Client: The target is DNA phosphorothioation-associated protein 4, from Actinomycetes.

Target sequence: MAYTDRFRRPQEHEDLLGKLTDRKTGTFATMVEAMMFAALLGHRRGERKPFDQVDEPIRLALMESRDYGEVLLDMLGAVECPADPKILSADRQPERVLIFEEYANAGLSHLQTLINRQSDQDLDTIISNLVLEGLRTPPEEEKDDVGDILASADLDW

Starting minibinder: MKRLKFLKKEFKKFAKILKNPYWKKLLKKSIKLVEKVIERAENGDTGLSGKMALFLNVEIYETFKELVKQ

Here is the predicted structure of the unmutated complex.
């Protein structure tokens, strides 16, 4: 009760999650990775979708053992609470997990829409295109206007 | 590899500007993640996990880029 040791999966997308993690045709090795990608996709779209119908939850430790799992949770908290750095504190971990779950649900909804629209495309192609699109706004290799702003002394807090 | 090096440099710059310890801690974690991804790429591990880590770090960069403007 004082902390969350599991994250929930939306029952609405049980079939999609199964397709994403299928041993022969799936793009992701684990359900954890599929949910993490979905959360990034939902965040990219700026959408959170609450849900109350759940499939069997997944141990949060499995996500946190990934190289990027803890960073992902922290990042999603920062996006939702940019004026409140304490969102990253230990006692607010349940809030970060909820944010992750809702971004993941939104991402799964969008991915399902893309799969329905692109029924002639295989899953790997759809996912690869989404990853490439996410990478199209890379940090610049050279300085830009933000670089000069970052050097400003007026950002003292 | 070039993107990862750029992200690492930018996160270090953000960490100097953003003085709040919670933001600094996140940026330090992000730098370590980038370093791990570089190491794995040098060992030939360039699968989907590495691309997702790069995607995550691009999103972190965009988030803090906007946060610094405020």
């Amino acid at each position: 009760m004082a902390y969350t040791d599991r994250f929930r999966r939306p029952q609405e997308h049980e079939d999609l999650l199964g397709k994403l993690t299928d041993r022969k045709t799936g793009t992701f090795a684990t359900m954890v990775e599929a949910m993490m990608f979905a959360a990034l996709l939902g965040h990219r779209r700026g959408e959170r979708k609450p849900f109350d119908q759940v499939d069997e939850p997944i141990r949060l430790a499995l996500m946190e053992s990934r190289d990027y799992g803890e960073v992902l949770l922290d990042m999603l908290g920062a996006v939702e609470c940019p004026a409140d750095p304490k969102i990253l504190s230990a006692d607010r971990q349940p809030e970060r997990v909820l944010i992750f779950e809702e971004y993941a649900n939104a991402g799964l909804s969008h991915l399902q829409t893309l799969i329905n629209r692109q029924s002639d495309q295989d899953l790997d192609t759809i996912i690869s295109n989404l990853v490439l699109e996410g990478l199209r706004t890379p940090p610049e290799e050279e300085k830009d206007d933000v670089g000069d702003i970052l050097a400003s002394a007026d950002l003292d807090w | 590899m070039k993107r990862l090096k750029f992200l690492k440099k930018e996160f270090k710059k953000f960490a100097k500007i953003l003085k709040n310890p919670y933001w600094k801690k996140l940026l330090k974690k992000s730098i370590k993640l980038v370093e791990k991804v570089i190491e794995r790429a040098e060992n030939g591990d360039t699968g989907l996990s590495g691309k997702m880590a790069l995607f995550l770090n691009v999103e972190i960069y965009e988030t803090f880029k906007e946060l610094v403007k405020q």

Consultant: Every structure and outcome here is predicted, and nothing is measured.

Client: Binder Ala53 only grazes target Tyr68. Does A53V improve affinity?

Consultant: No, predicted affinity is steady. Valine rests against Tyr68, but binder Met52 loses that ring, so the changes may cancel. The starting sequence remains the working design.

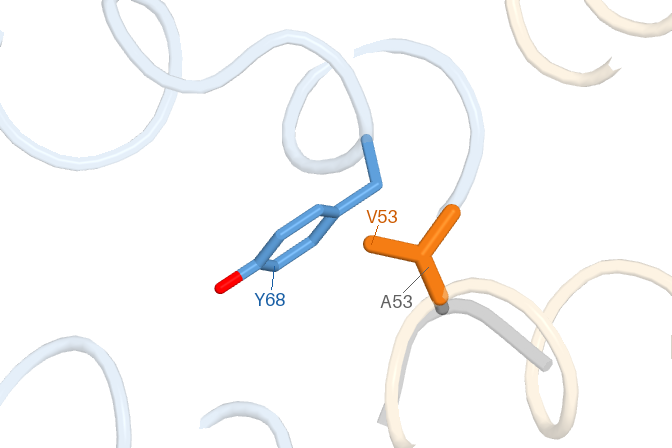
A53V beside target Tyr68, with the old side chain gray, the new one orange and target residues blue. These views use one predicted model apiece and draw its polar contacts as dashes; some don't hold up in repeat predictions, and the text doesn't count them.

Client: Binder Leu54 lies against target Leu135. Is binding enhanced by L54A?

Consultant: Yes, predicted binding is enhanced. Alanine hardly reaches Leu135, while binder Ala53 now meets target Tyr68. Less bulk may let helix 3 settle better. The working design takes L54A.

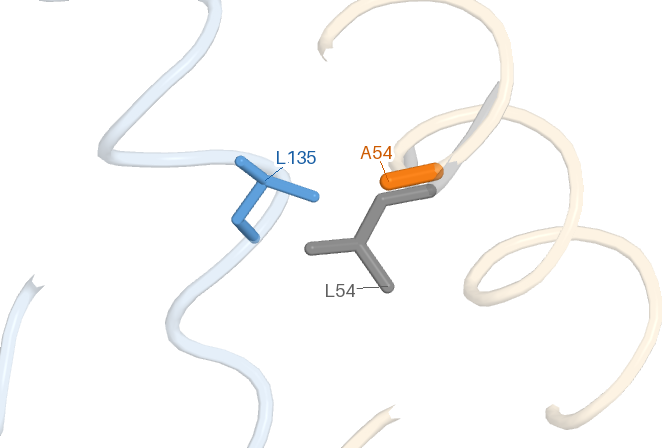
L54A beside target Leu135.

Client: Binder Phe55 touches target Leu40, Arg44 and Gly134. After F55E, does binding go down?

Consultant: Yes, modelled binding goes down. Glutamate makes little contact, and binder Glu59 loses its salt bridge to target Arg44. Two acids a helical turn apart may interfere with each other.

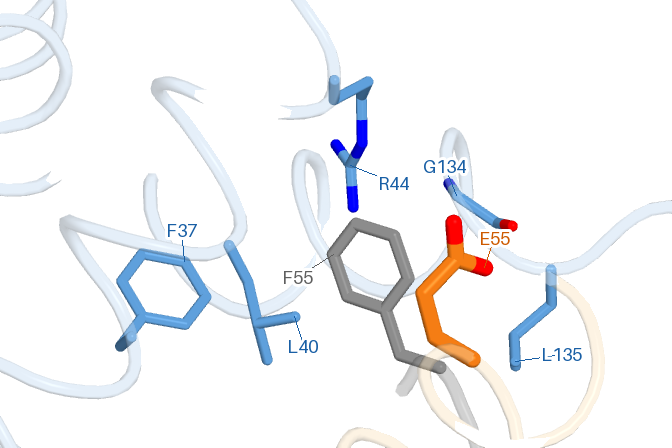
F55E with target Leu40, Arg44 and Gly134.

Client: In helix 3, Lys51 brushes target Val131 and Leu135, Leu56 sits among target Leu40, Tyr68, Val71, Leu72 and Met75, and Val58 meets target Leu135 and Thr137. Does K51L/L56H/V58F improve affinity?

Consultant: No, computed affinity drops. Histidine loses Leu40 and Tyr68, phenylalanine finds no stable partner, and the new leucine stays peripheral. A polar ring probably suits that greasy pocket poorly, though this candidate isolates no single mutation.

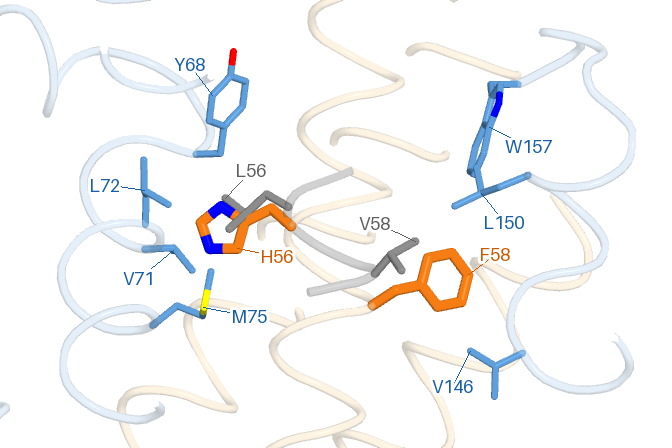
L56H/V58F with target Tyr68, Val71, Leu72, Met75 and Trp157.

Client: Binder Phe6 grazes target Pro139, Leu33 touches target Asp67 and Tyr68, and Glu59 engages target His43, Arg44 and Met75. Is binding enhanced by F6R/L33P/E59D?

Consultant: No, it is essentially unaltered in the prediction, though the binder shifts. Aspartate keeps the Arg44 salt bridge, proline meets target Tyr68 and Val71, and arginine makes little contact. Proline usually strains a helix, and the contacts don't explain its tolerance here.

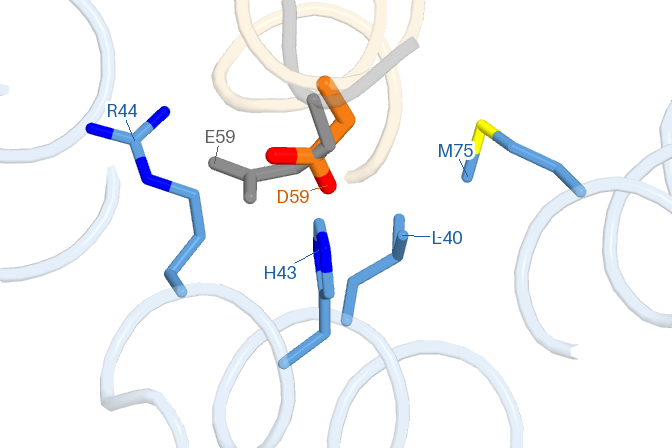
E59D with target His43, Arg44 and Met75.

Client: Binder Arg3, in helix 1, leans on target Trp157. Does binding fall after R3F?

Consultant: No, it is expected to stay level. The ring finds target Val146, Ile149 and Leu150 instead, apparently an even trade.

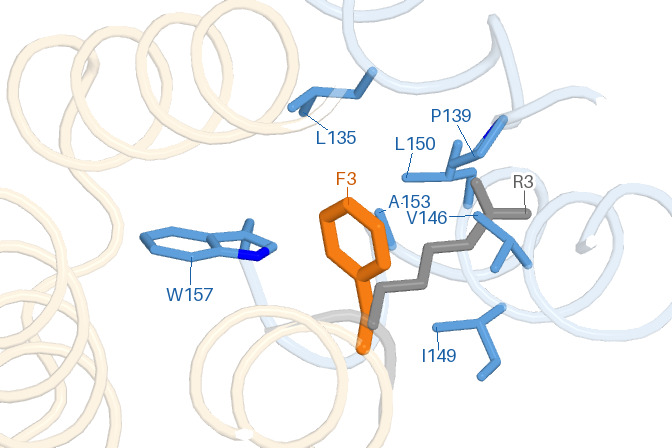
R3F with target Val146, Ile149, Leu150 and Trp157.

Client: Back to binder Phe55, against target Leu40, Arg44 and Gly134. Does F55I improve affinity?

Consultant: No, predicted affinity holds steady. Isoleucine turns to target Val131 and Leu135, suggesting that other hydrophobic contacts can replace the ring's. The working design still carries only L54A.

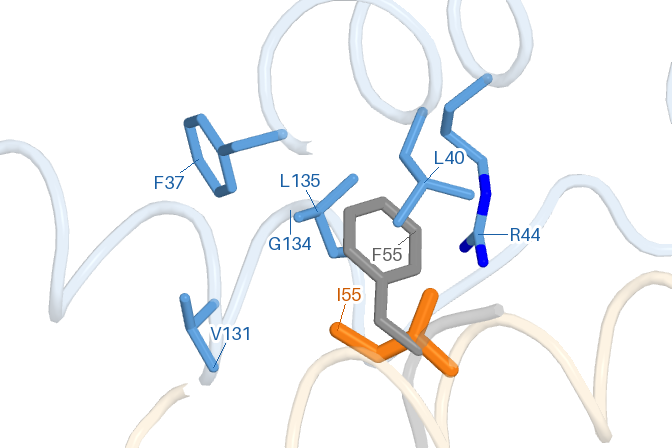
F55I with target Leu40, Arg44, Val131 and Leu135.

Client: Binder Tyr22, in helix 2, covers target Pro85, Lys86, Leu88 and Ser89. Does Y22V enhance binding?

Consultant: No, modelled binding is diminished. Valine keeps Pro85 and Leu88 but loses Lys86 and Ser89, probably because it is too short to span the patch.

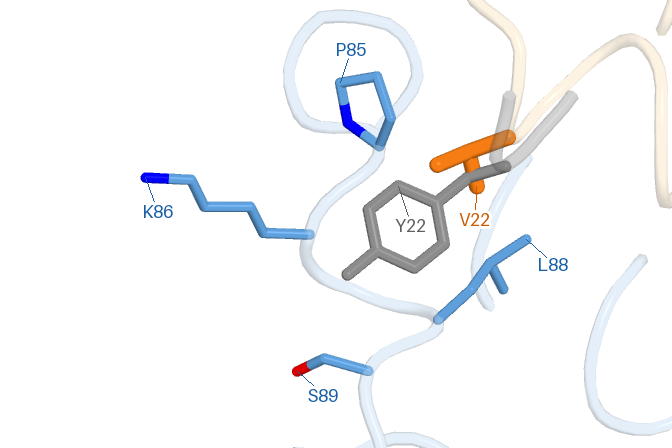
Y22V with target Pro85, Lys86, Leu88 and Ser89.

Client: Binder Glu10 has no regular partner, Trp23 nestles among target Ala78, Pro82, Asp84, Pro85 and Leu88, and Glu62 touches target Thr137. After E10D/W23A/E62F, does binding go down?

Consultant: Yes, predicted binding falls sharply. This candidate cannot be placed reliably on the target, so its contacts are unknown. Losing tryptophan's broad face is a plausible cause, but the other mutations could contribute.

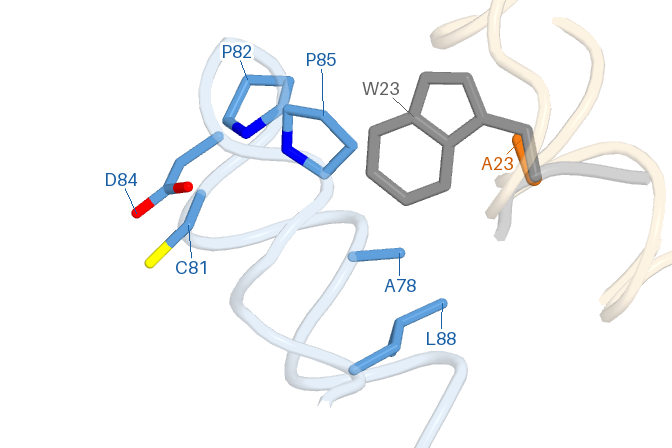
W23A with target Ala78, Pro82, Pro85 and Leu88.

Client: Binder Leu4 rests on target Trp157. Does L4Y improve affinity?

Consultant: No, computed affinity is steady. Tyrosine meets the same tryptophan, as binder Lys51 now does, so leucine seems to supply enough surface already.

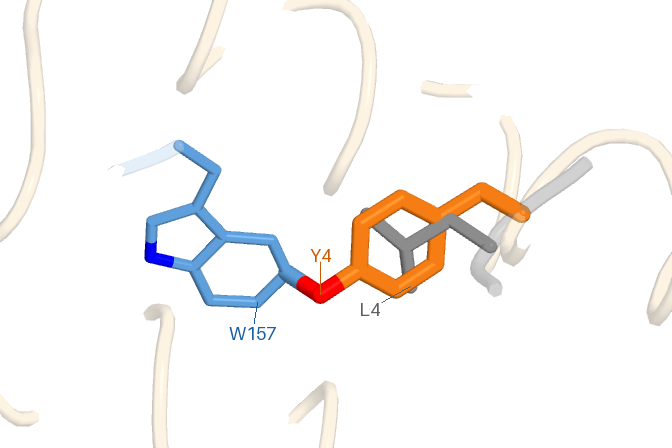
L4Y beside target Trp157.

Client: Binder Leu26, in helix 2, contacts target Asp74 and Leu88. Is binding enhanced by L26F?

Consultant: Yes, predicted binding is greatly enhanced. Phenylalanine keeps those partners and adds target Met75 and Ala78, probably filling space that leucine leaves open. Binder Ile60 and Thr63 also gain contact along that target helix. L26F joins L54A in the working design.

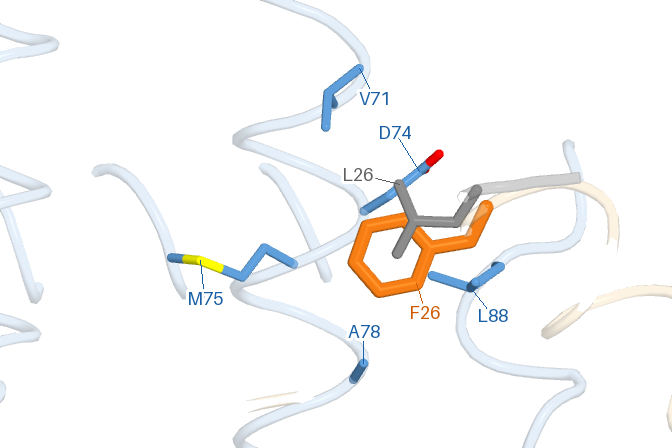
L26F with target Asp74, Met75, Ala78 and Leu88.

Client: Binder Phe55 now lies against target Leu40 and Gly134. Does F55E lower binding in this background?

Consultant: Yes, modelled binding drops steeply, and the binder shifts. Glutamate touches target Leu135 and hydrogen-bonds to the backbone of target Arg136, while binder Glu59 loses its bonds to target His43 and Arg44. Again, the neighbouring acids may conflict.

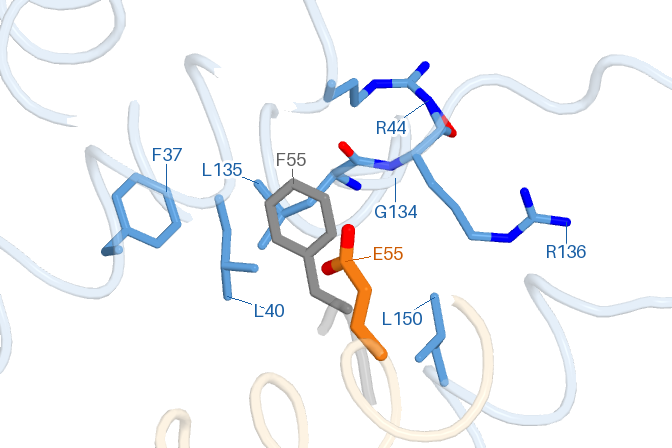
F55E with target Leu40, Arg44, Leu135 and Arg136.

Client: Binder Ile60 meets target Val71 and Met75. Does I60L improve affinity?

Consultant: No, expected affinity is steady. Leucine keeps the same partners, as suits a similarly sized hydrophobic residue. The working design is unchanged.

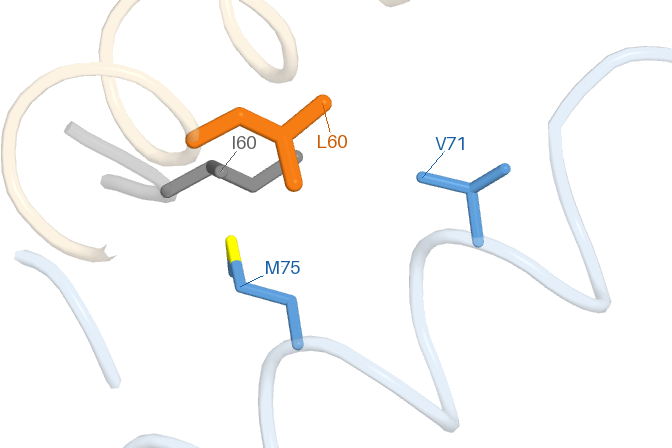
I60L with target Val71 and Met75.

Client: Binder Phe55 and Ile60 sit as before, and Glu59 hydrogen-bonds to target His43, pairs with target Arg44 and touches target Met75. Is binding enhanced by F55E/E59Q/I60L?

Consultant: Yes, predicted binding is enhanced, and the working design takes all three. Binder Glu55 takes over the Arg44 salt bridge. Glutamine keeps His43 and Met75 and adds a hydrogen bond to the backbone of target Leu40, while leucine retains Val71 and Met75.

Since F55E alone hurts and I60L alone is neutral, E59Q probably makes Glu55 acceptable by removing the competing charge. Its amide can also donate a hydrogen bond, which a carboxylate cannot. No candidate shows E59Q on its own, however.

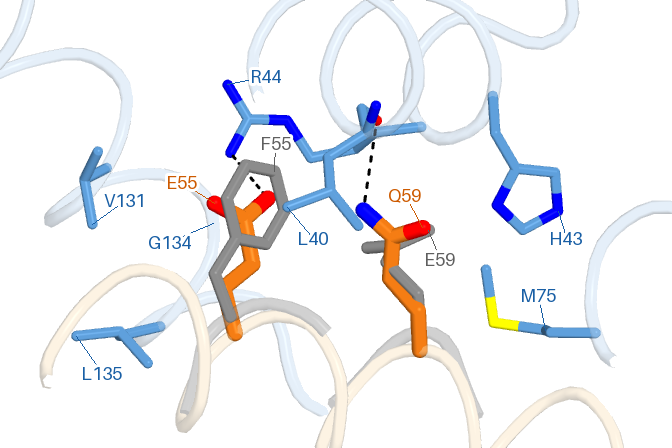
F55E/E59Q with target Leu40, His43, Arg44 and Met75.

Client: Binder Glu55 pairs with target Arg44 and touches target Gly134. After E55W, does binding go down?

Consultant: No, computed binding stays level. Tryptophan spreads over target Phe37, Leu40, Leu41, Arg44, Val131 and Gly134, which may repay the lost salt bridge. Glutamate stays.

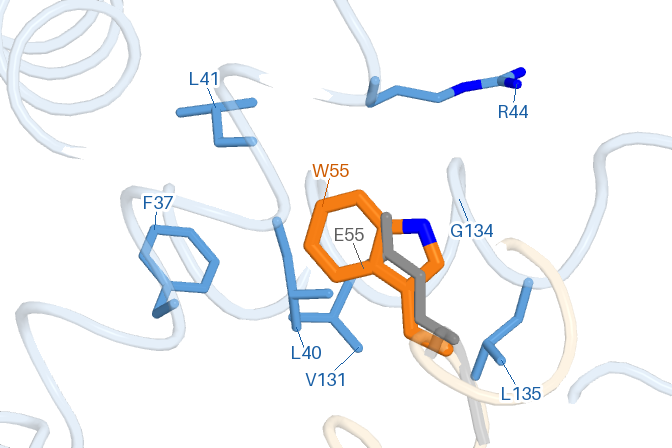
E55W with target Phe37, Leu40, Leu41, Arg44 and Val131.

Client: Binder Lys51 lies along target Leu135. Does K51L improve affinity?

Consultant: No, predicted affinity is steady. Leucine only skims target Val131 and Leu135, probably burying too little to matter. Lysine stays.

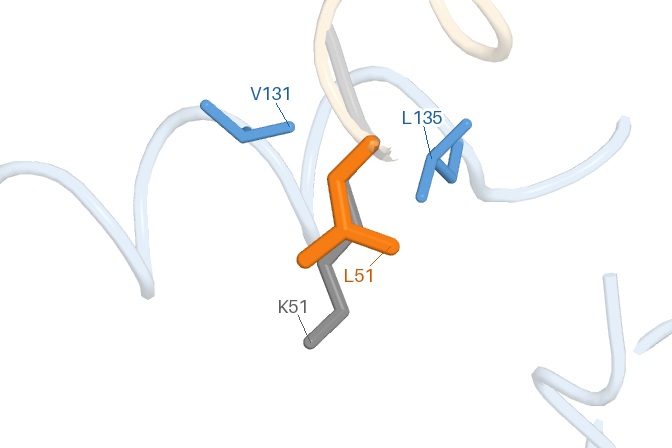
K51L with target Val131 and Leu135.

Client: Which design ranks highest overall?

Consultant: The one carrying L26F/L54A/F55E/E59Q/I60L. It is predicted to bind far better than the start, with a confidently modelled interface.

Its sequence: MKRLKFLKKEFKKFAKILKNPYWKKFLKKSIKLVEKVIERAENGDTGLSGKMAAELNVQLYETFKELVKQ

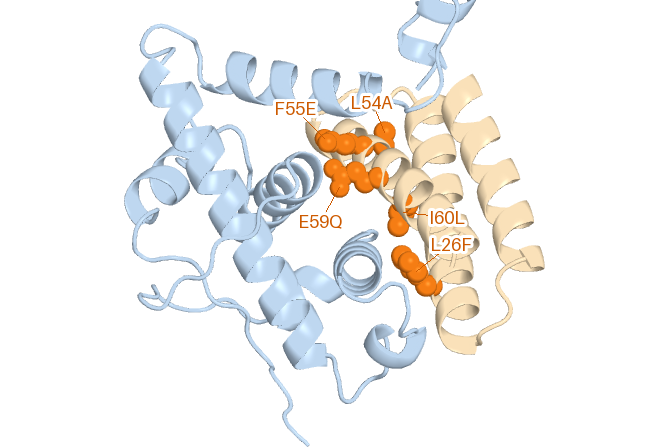
The final complex, with the target pale blue, the binder pale orange and side chains that differ from the start as orange spheres.

Client: What does this target want from a binder?

Consultant: On binder helix 2, the predictions favor large aromatics: Phe26 against target Met75, Ala78 and Leu88, Tyr22 across the patch around target Pro85, and probably Trp23 beside it.

On helix 3, they favor a small residue at 54, isoleucine or leucine at 60, and probably a hydrophobic one like Leu56 between target Leu40 and Met75. Binder Gln59 supplies hydrogen bonds to target His43 and the Leu40 backbone. With it present, position 55 can offer either an acid for target Arg44 or a broad ring.

They disfavor glutamates at both 55 and 59, and shortening Tyr22 to valine. Less certainly, because other mutations accompany them, they also argue against alanine at 23 and histidine at 56.